Minibinder design against a Cupressales dynein light chain

The binder covers a mixed surface of the dynein light chain from Cupressales: one face of a helix, the neighbouring beta strands and the loops around them. Every structure here is a computed model, and every outcome reflects a prediction about the interface, not a measured affinity.

Target sequence: MDVDSCIHIQDNVVKKEQEEQRKKSMAVMRMKAVDVNIAALAAVLRVKVKMAAMPPLMQAQAFRCARKTLDAMDRKPAKSSSFRLALALKQEFDECYGPAWHCIAGRSFGSFVTHSFGGFLYFSLDNLSILLFKTTVQLVQ

Starting minibinder, 65 residues: MVLIEISNDDDDEVVVALWTDDPDLTPELSVDGNTVTITFGDITIVIKMPKTKNGGKLKVRVEEV

Backbone model:
Amino acid sequence: MDVDSCIHIQDNVVKKEQEEQRKKSMAVMRMKAVDVNIAALAAVLRVKVKMAAMPPLMQAQAFRCARKTLDAMDRKPAKSSSFRLALALKQEFDECYGPAWHCIAGRSFGSFVTHSFGGFLYFSLDNLSILLFKTTVQLVQ
Amino acid sequence: MVLIEISNDDDDEVVVALWTDDPDLTPELSVDGNTVTITFGDITIVIKMPKTKNGGKLKVRVEEV
Repeated sequence: MDVDSCIHIQDNVVKKEQEEQRKKSMAVMRMKAVDVNIAALAAVLRVKVKMAAMPPLMQAQAFRCARKTLDAMDRKPAKSSSFRLALALKQEFDECYGPAWHCIAGRSFGSFVTHSFGGFLYFSLDNLSILLFKTTVQLVQ
Repeated sequence: MVLIEISNDDDDEVVVALWTDDPDLTPELSVDGNTVTITFGDITIVIKMPKTKNGGKLKVRVEEV
């Protein structure tokens, strides 16, 4: 992609930053109103939420699934923790909420996804980062 | 389901689990340094792995389940 053309518009950057601050303030206010129970659950499960666009009950389900999956690993299994987490979260969300869910798990990574619709959750626990997101299922036309 | 495993010489690992019901849909992967770009249908996923001490290459494994 053309990175250089994106960097040089100073006046647009200031206007976009102001719009992003307003959007972040509204998102924080929604999280505070909803997060009274979510913040307590995340603290109990030792989860750090990085970004969420997902109903609180679905967030809670993801945190419980991740904690249960990791805590069941008393010894290093044949499959890594990242493998077990990505598989468990993706499968549970497909079953409970329908396709199409995708999951990324690892100890340390940067991530950007371009198409997310209907659900997005980025969080960490036990030095593992997890990105869980939904896309629409396309029917044959 | 498609599983993509990305690892480096420092044993960092990222696993991507993708849903699919289309047997003709396969992920396309591009590796540039420590960055992996995955294109899967309309989805683009960019993963930046941690830099290793020696700047080693990434290993990528794709598994269809």

At the start, binder strand 2 runs beside the target helix, with V15 and A17 forming backbone hydrogen bonds to target A105 and C103. On binder strand 5, T44, V46 and K48 pair likewise with target T114, F112 and G110. Each round makes substitutions in the best binder so far, called the reference, and they carry forward only if the variant outperforms it.

Round 1, D11N+I45M+P50F, underperforms the starting design in silico. The binder docks differently: M45 lies against target I104 where isoleucine met V113 and F133, and position 50 moves from target S108 to Q138. Position 11 has no lasting contact either way, so the other two substitutions are the likelier causes.

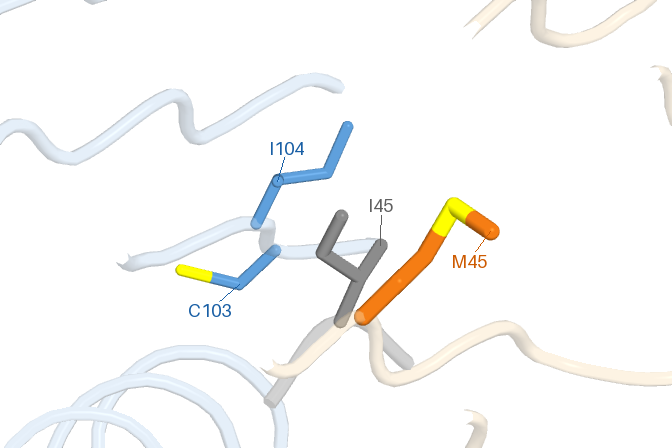
I45M near target C103 and I104, with the old binder overlaid on the new pose, the old side chain gray, the new one orange and target residues blue. These views use one predicted model apiece and draw its polar contacts as dashes; the description keeps to bonds found in a majority of the models.

In round 2, E13D+A17L+I47V underperforms by a wide margin. The shorter D13 loses a hydrogen bond to target S80, and V47 no longer rests on target I104. L17 keeps its backbone pairing but trades target K90 for L87. Any of these changes could contribute.

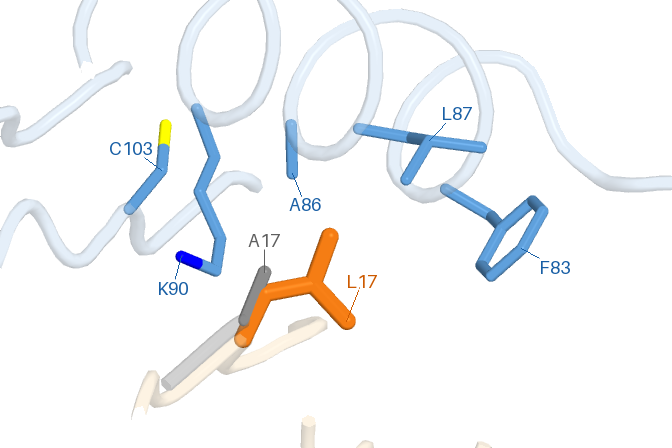
A17L among target F83, A86, L87, K90 and C103.

Round 3 brings W19Q+I43V+T44R, which outperforms the start and becomes the reference. The bulky W19 spanned target K90, D94, P99, A100 and V137, whereas glutamine only grazes that area. V43 keeps target T135 but gives up H102 and F133, and R44 preserves the backbone bonds to target T114. Although binder L3 gains target L87, the contacts do not readily explain the improvement.

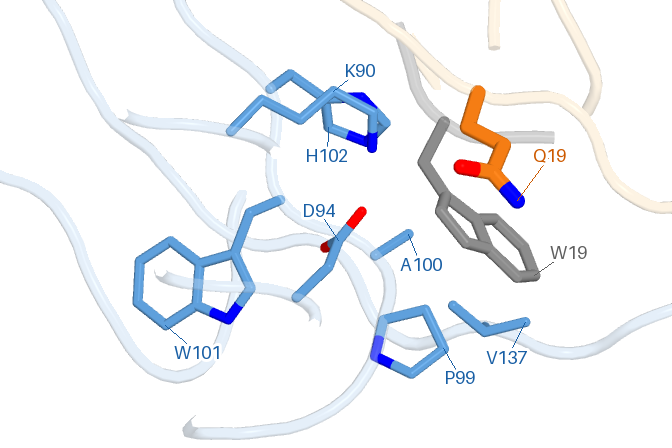
W19Q beside target K90, D94, P99, A100, H102 and V137.

D22E+E28D+V46T, in round 4, heavily underperforms in silico, and the binder cannot be placed reliably. Binder D22 and E28 had little or no contact, while V46 both paired with target F112 and lay against it. Putting a hydroxyl beside that aromatic residue may be costly, though V46T is not tested alone.

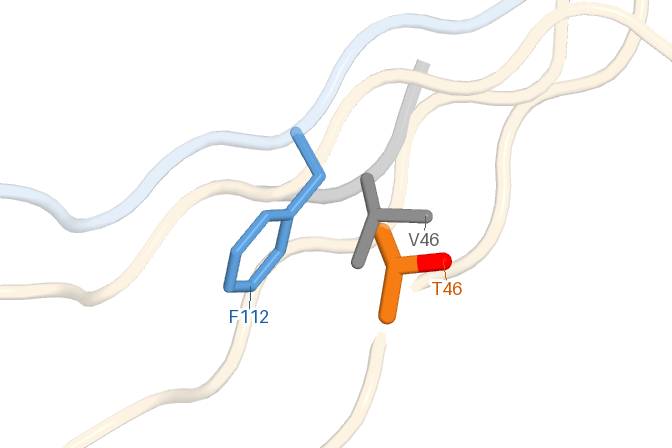
V46T by target F112, with the variant overlaid on the earlier pose.

With V43I+R44T+K48D, round 5 greatly underperforms the reference. Strand 5 relocates: T44 pairs with target A105 instead of T114, and D48 leaves target G110 for a salt bridge with K90, close to the like-charged D94. Since the other two substitutions restore starting residues, the charge reversal is the leading suspect.

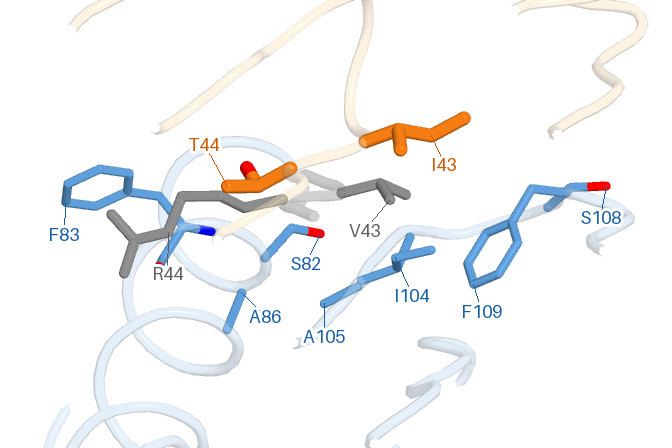
R44T and V43I near target S82, F83, A86, A105 and F109, with the old binder overlaid on the new pose.

Round 6, L3E+V46I+I47V, also underperforms severely, with no dependable binding mode. Binder L3 had covered target F83 and L87, a nonpolar patch that probably suits a carboxylate poorly. The concurrent changes beside target F112 and I104 may add to the loss.

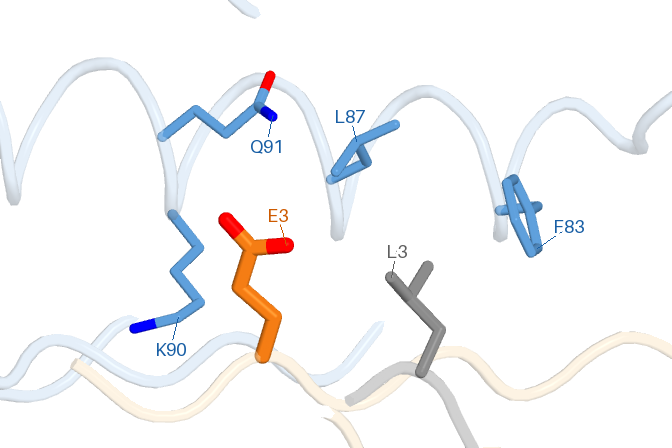
L3E near target F83, L87, K90 and Q91, overlaid on the earlier pose.

In round 7, A17V outperforms the reference in silico and is kept. Valine retains alanine's contacts with target A86 and K90 and its backbone pairing with C103, and also reaches L87. Binder Q19 gains hydrogen bonds to target K90 and H102, while binder M1, L3 and E5 shed some helix contacts. A beta-branched, nonpolar side chain plausibly both favors the strand conformation and fills space against the helix.

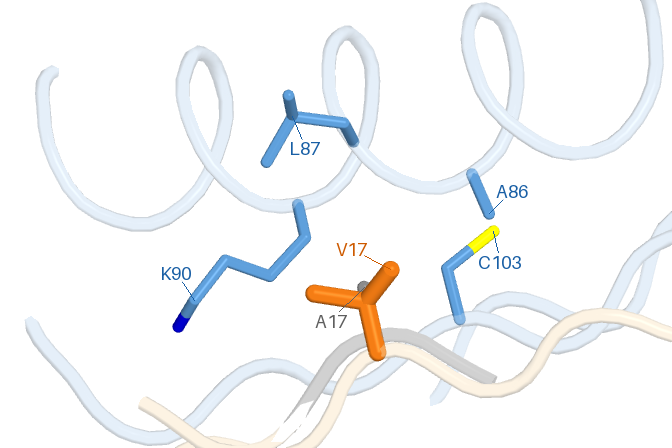
A17V against target A86, L87, K90 and C103.

T20Q+L25E+V65L outperforms the reference in round 8, and all three substitutions carry forward. Position 20 stays off the target, E25 loses a faint contact with target Q138, and L65 just reaches target F83 and L87. These peripheral changes leave the gain unexplained.

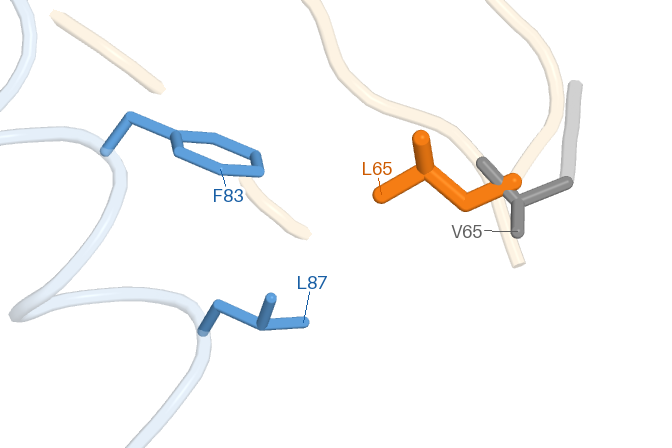
V65L near target F83 and L87.

Round 9 combines L3F+E13D+I47V and underperforms by a large margin. The binder shifts, taking position 3 off target F83 and position 47 off target I104, and binder Q19 loses its hydrogen bond to target K90. A new hydrogen bond from D13 to target S108 apparently does not compensate.

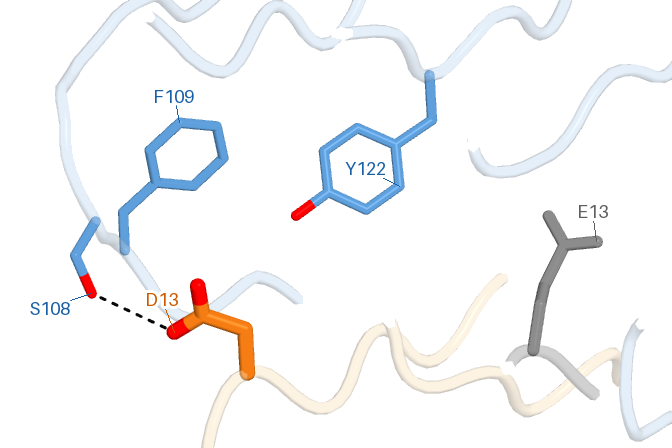
E13D near target S108, F109 and Y122, with the old binder overlaid on the new pose.

E5D alone, in round 10, strongly underperforms in silico. Glutamate only brushed target K79, and aspartate has no lasting contact. Yet the pose shifts, separating binder D21 from target V137 and Q138, and binder I47 from target I104. Local contacts do not account for this; aspartate's low preference for strands may unsettle binder strand 1.

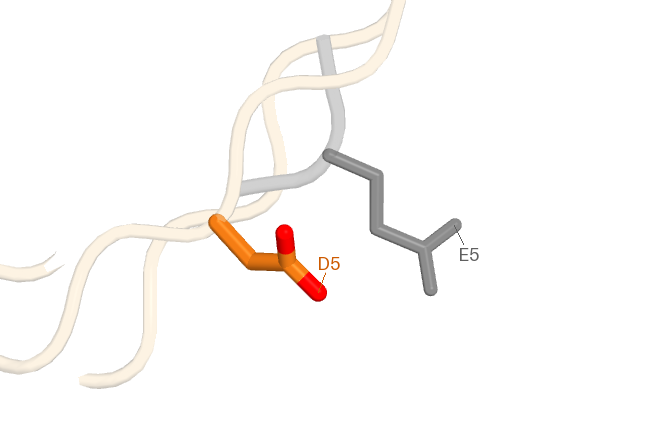
E5D, with the old binder overlaid on the new pose and no target residue near enough to draw.

In round 11, V14F underperforms drastically, and the modelled placement becomes uncertain. Valine sat against target F109, and a much larger aromatic ring probably does not fit there.

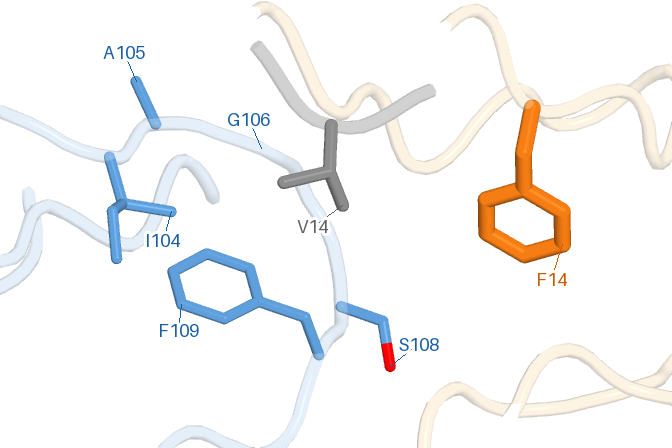
V14F beside target I104, A105, G106, S108 and F109, overlaid on the earlier pose.

Round 12, M1F+E13N+L65F, greatly underperforms the reference. F1 keeps target L87 but loses K90, N13 settles against target K79, and F65 loses leucine's light touch on the helix. Binder D21 again leaves target V137 and Q138, and binder F40 leaves target H102. No one substitution can be singled out.

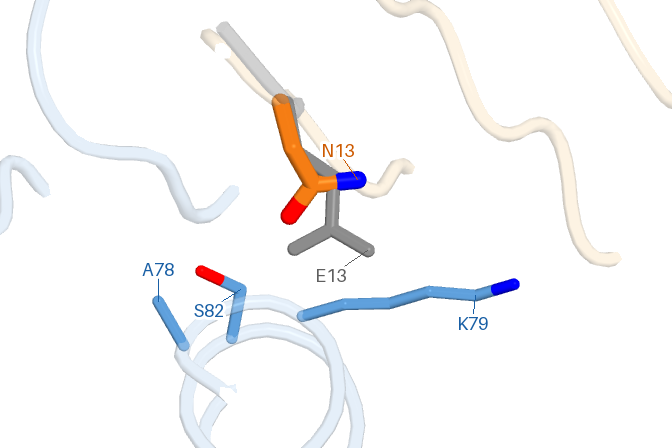
E13N near target A78, K79 and S82.

The reversion V17A in round 13 underperforms sharply in silico. The pose shifts, and alanine holds neither valine's contacts with target A86, L87 and K90 nor its pairing with C103. This supports the inference that valine helps seat strand 2.

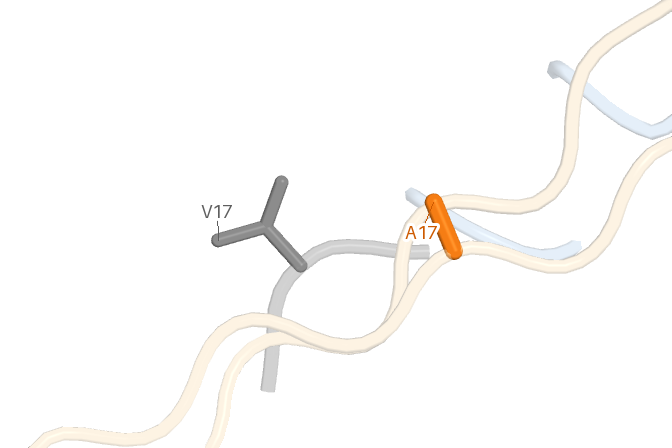
V17A, with the old binder overlaid on the new pose and no target residue within drawing range.

V17I, in round 14, performs about level with the reference, so valine stays. Isoleucine keeps the same contacts and adds target F83. The site appears to accept a slightly larger beta-branched residue without rewarding it.

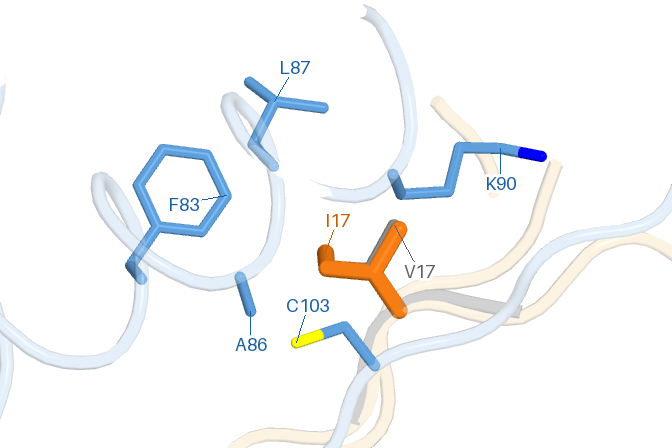
V17I among target F83, A86, L87, K90 and C103.

Round 15 makes I45L, which underperforms. Like methionine earlier, leucine meets target I104 in place of V113 and F133. Binder I47 moves from target I104 to F109, and binder V46 loses its hydrogen bond to target S111. Because leucine and isoleucine are isomers, shape seems to matter here beyond nonpolar bulk.

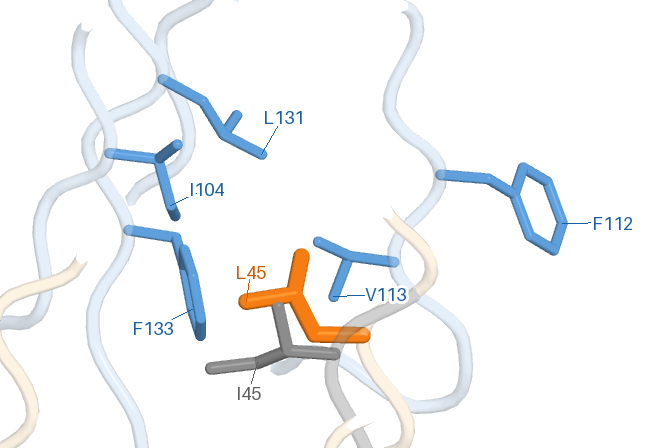
I45L near target I104, F112, V113, L131 and F133.

In round 16, V15Q+L18N+D42R underperforms by a wide margin and yields no reliable complex. Binder V15 had rested on target S82 and F83, binder L18 lay on target H102, and binder D42 hydrogen-bonded to target Q138. Making two packing residues polar while reversing a charge could disturb all three sites.

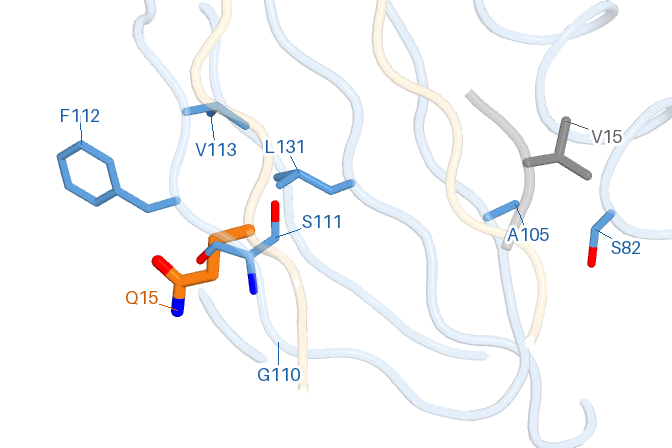
V15Q near target S82, A105, S111 and F112, overlaid on the earlier pose.

E13L roughly matches the reference in silico in round 17 and is not kept. Leucine lies against target K79, where glutamate made only glancing contacts, so a negative charge appears unnecessary here.

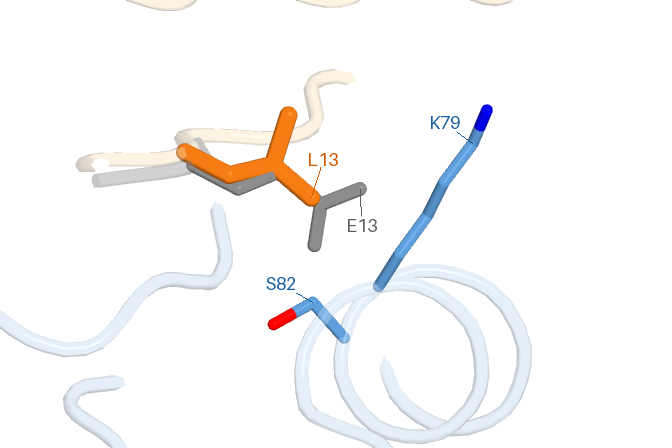
E13L beside target K79 and S82.

With V17T, round 18 heavily underperforms, and no trustworthy pose emerges. Threonine has nearly valine's shape but replaces a methyl with a hydroxyl. The site by target A86 and L87 therefore seems to need nonpolar character as well as branching.

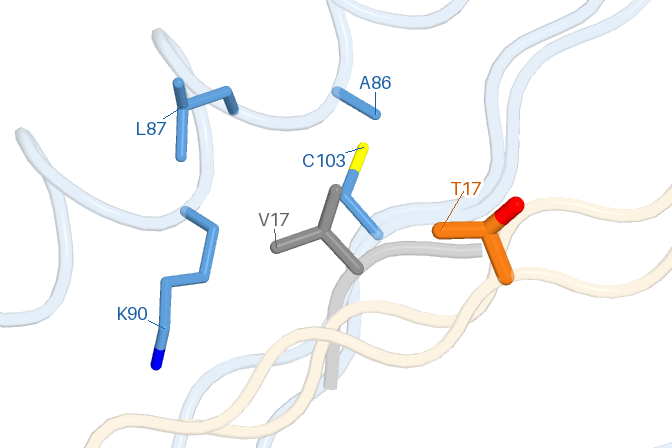
V17T by target A86, L87, K90 and C103, overlaid on the earlier pose.

Round 19, V15A+L18F+I47A, underperforms in silico. A15 and F18 keep their predecessors' contacts, but A47 no longer reaches target I104, which binder I45 now touches. Binder D21, F40 and V43 lose packing with target V137, H102 and T135, respectively. The truncation at 47 is a plausible cause, though it is not isolated.

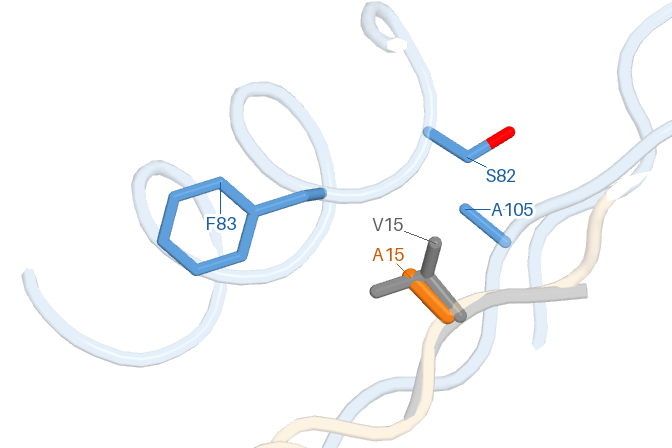
V15A near target S82, F83 and A105.

The best design is the reference from round 8, carrying A17V+W19Q+T20Q+L25E+I43V+T44R+V65L. It far outperforms the start in silico, and its interface is predicted with confidence.

Final sequence: MVLIEISNDDDDEVVVVLQQDDPDETPELSVDGNTVTITFGDVRIVIKMPKTKNGGKLKVRVEEL

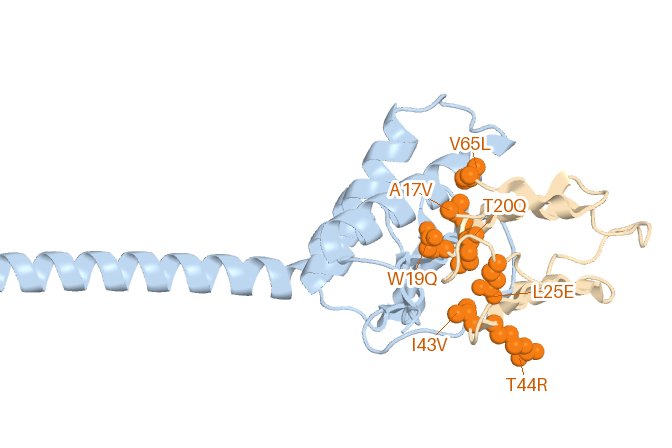
The whole final complex, with the target pale blue, the binder pale orange and side chains that differ from the start as orange spheres.

Against this target, the predictions favor a binder with two paired strands: positions 15 and 17 bonded to the backbone of target A105 and C103, and positions 44, 46 and 48 to target T114, F112 and G110. Single substitutions give the firmest side-chain guidance. Binder position 17 does best with valine or isoleucine against target A86, L87 and K90, and poorly with alanine or threonine. Position 45 favors isoleucine over leucine at target V113 and F133, position 14 favors valine over phenylalanine at target F109, and position 5 favors glutamate over aspartate. Position 13 accepts either glutamate or leucine.

Combined substitutions suggest, less firmly, keeping binder L3 and V15 nonpolar by target F83, binder L18 nonpolar by target H102, and binder I47 long enough to reach target I104. They also argue against a polar residue at binder position 46 or an acid at 48, while position 19 does not need a large aromatic. Overall, the predictions favor closely fitting aliphatic side chains along the paired strands, where even a conservative substitution can be costly.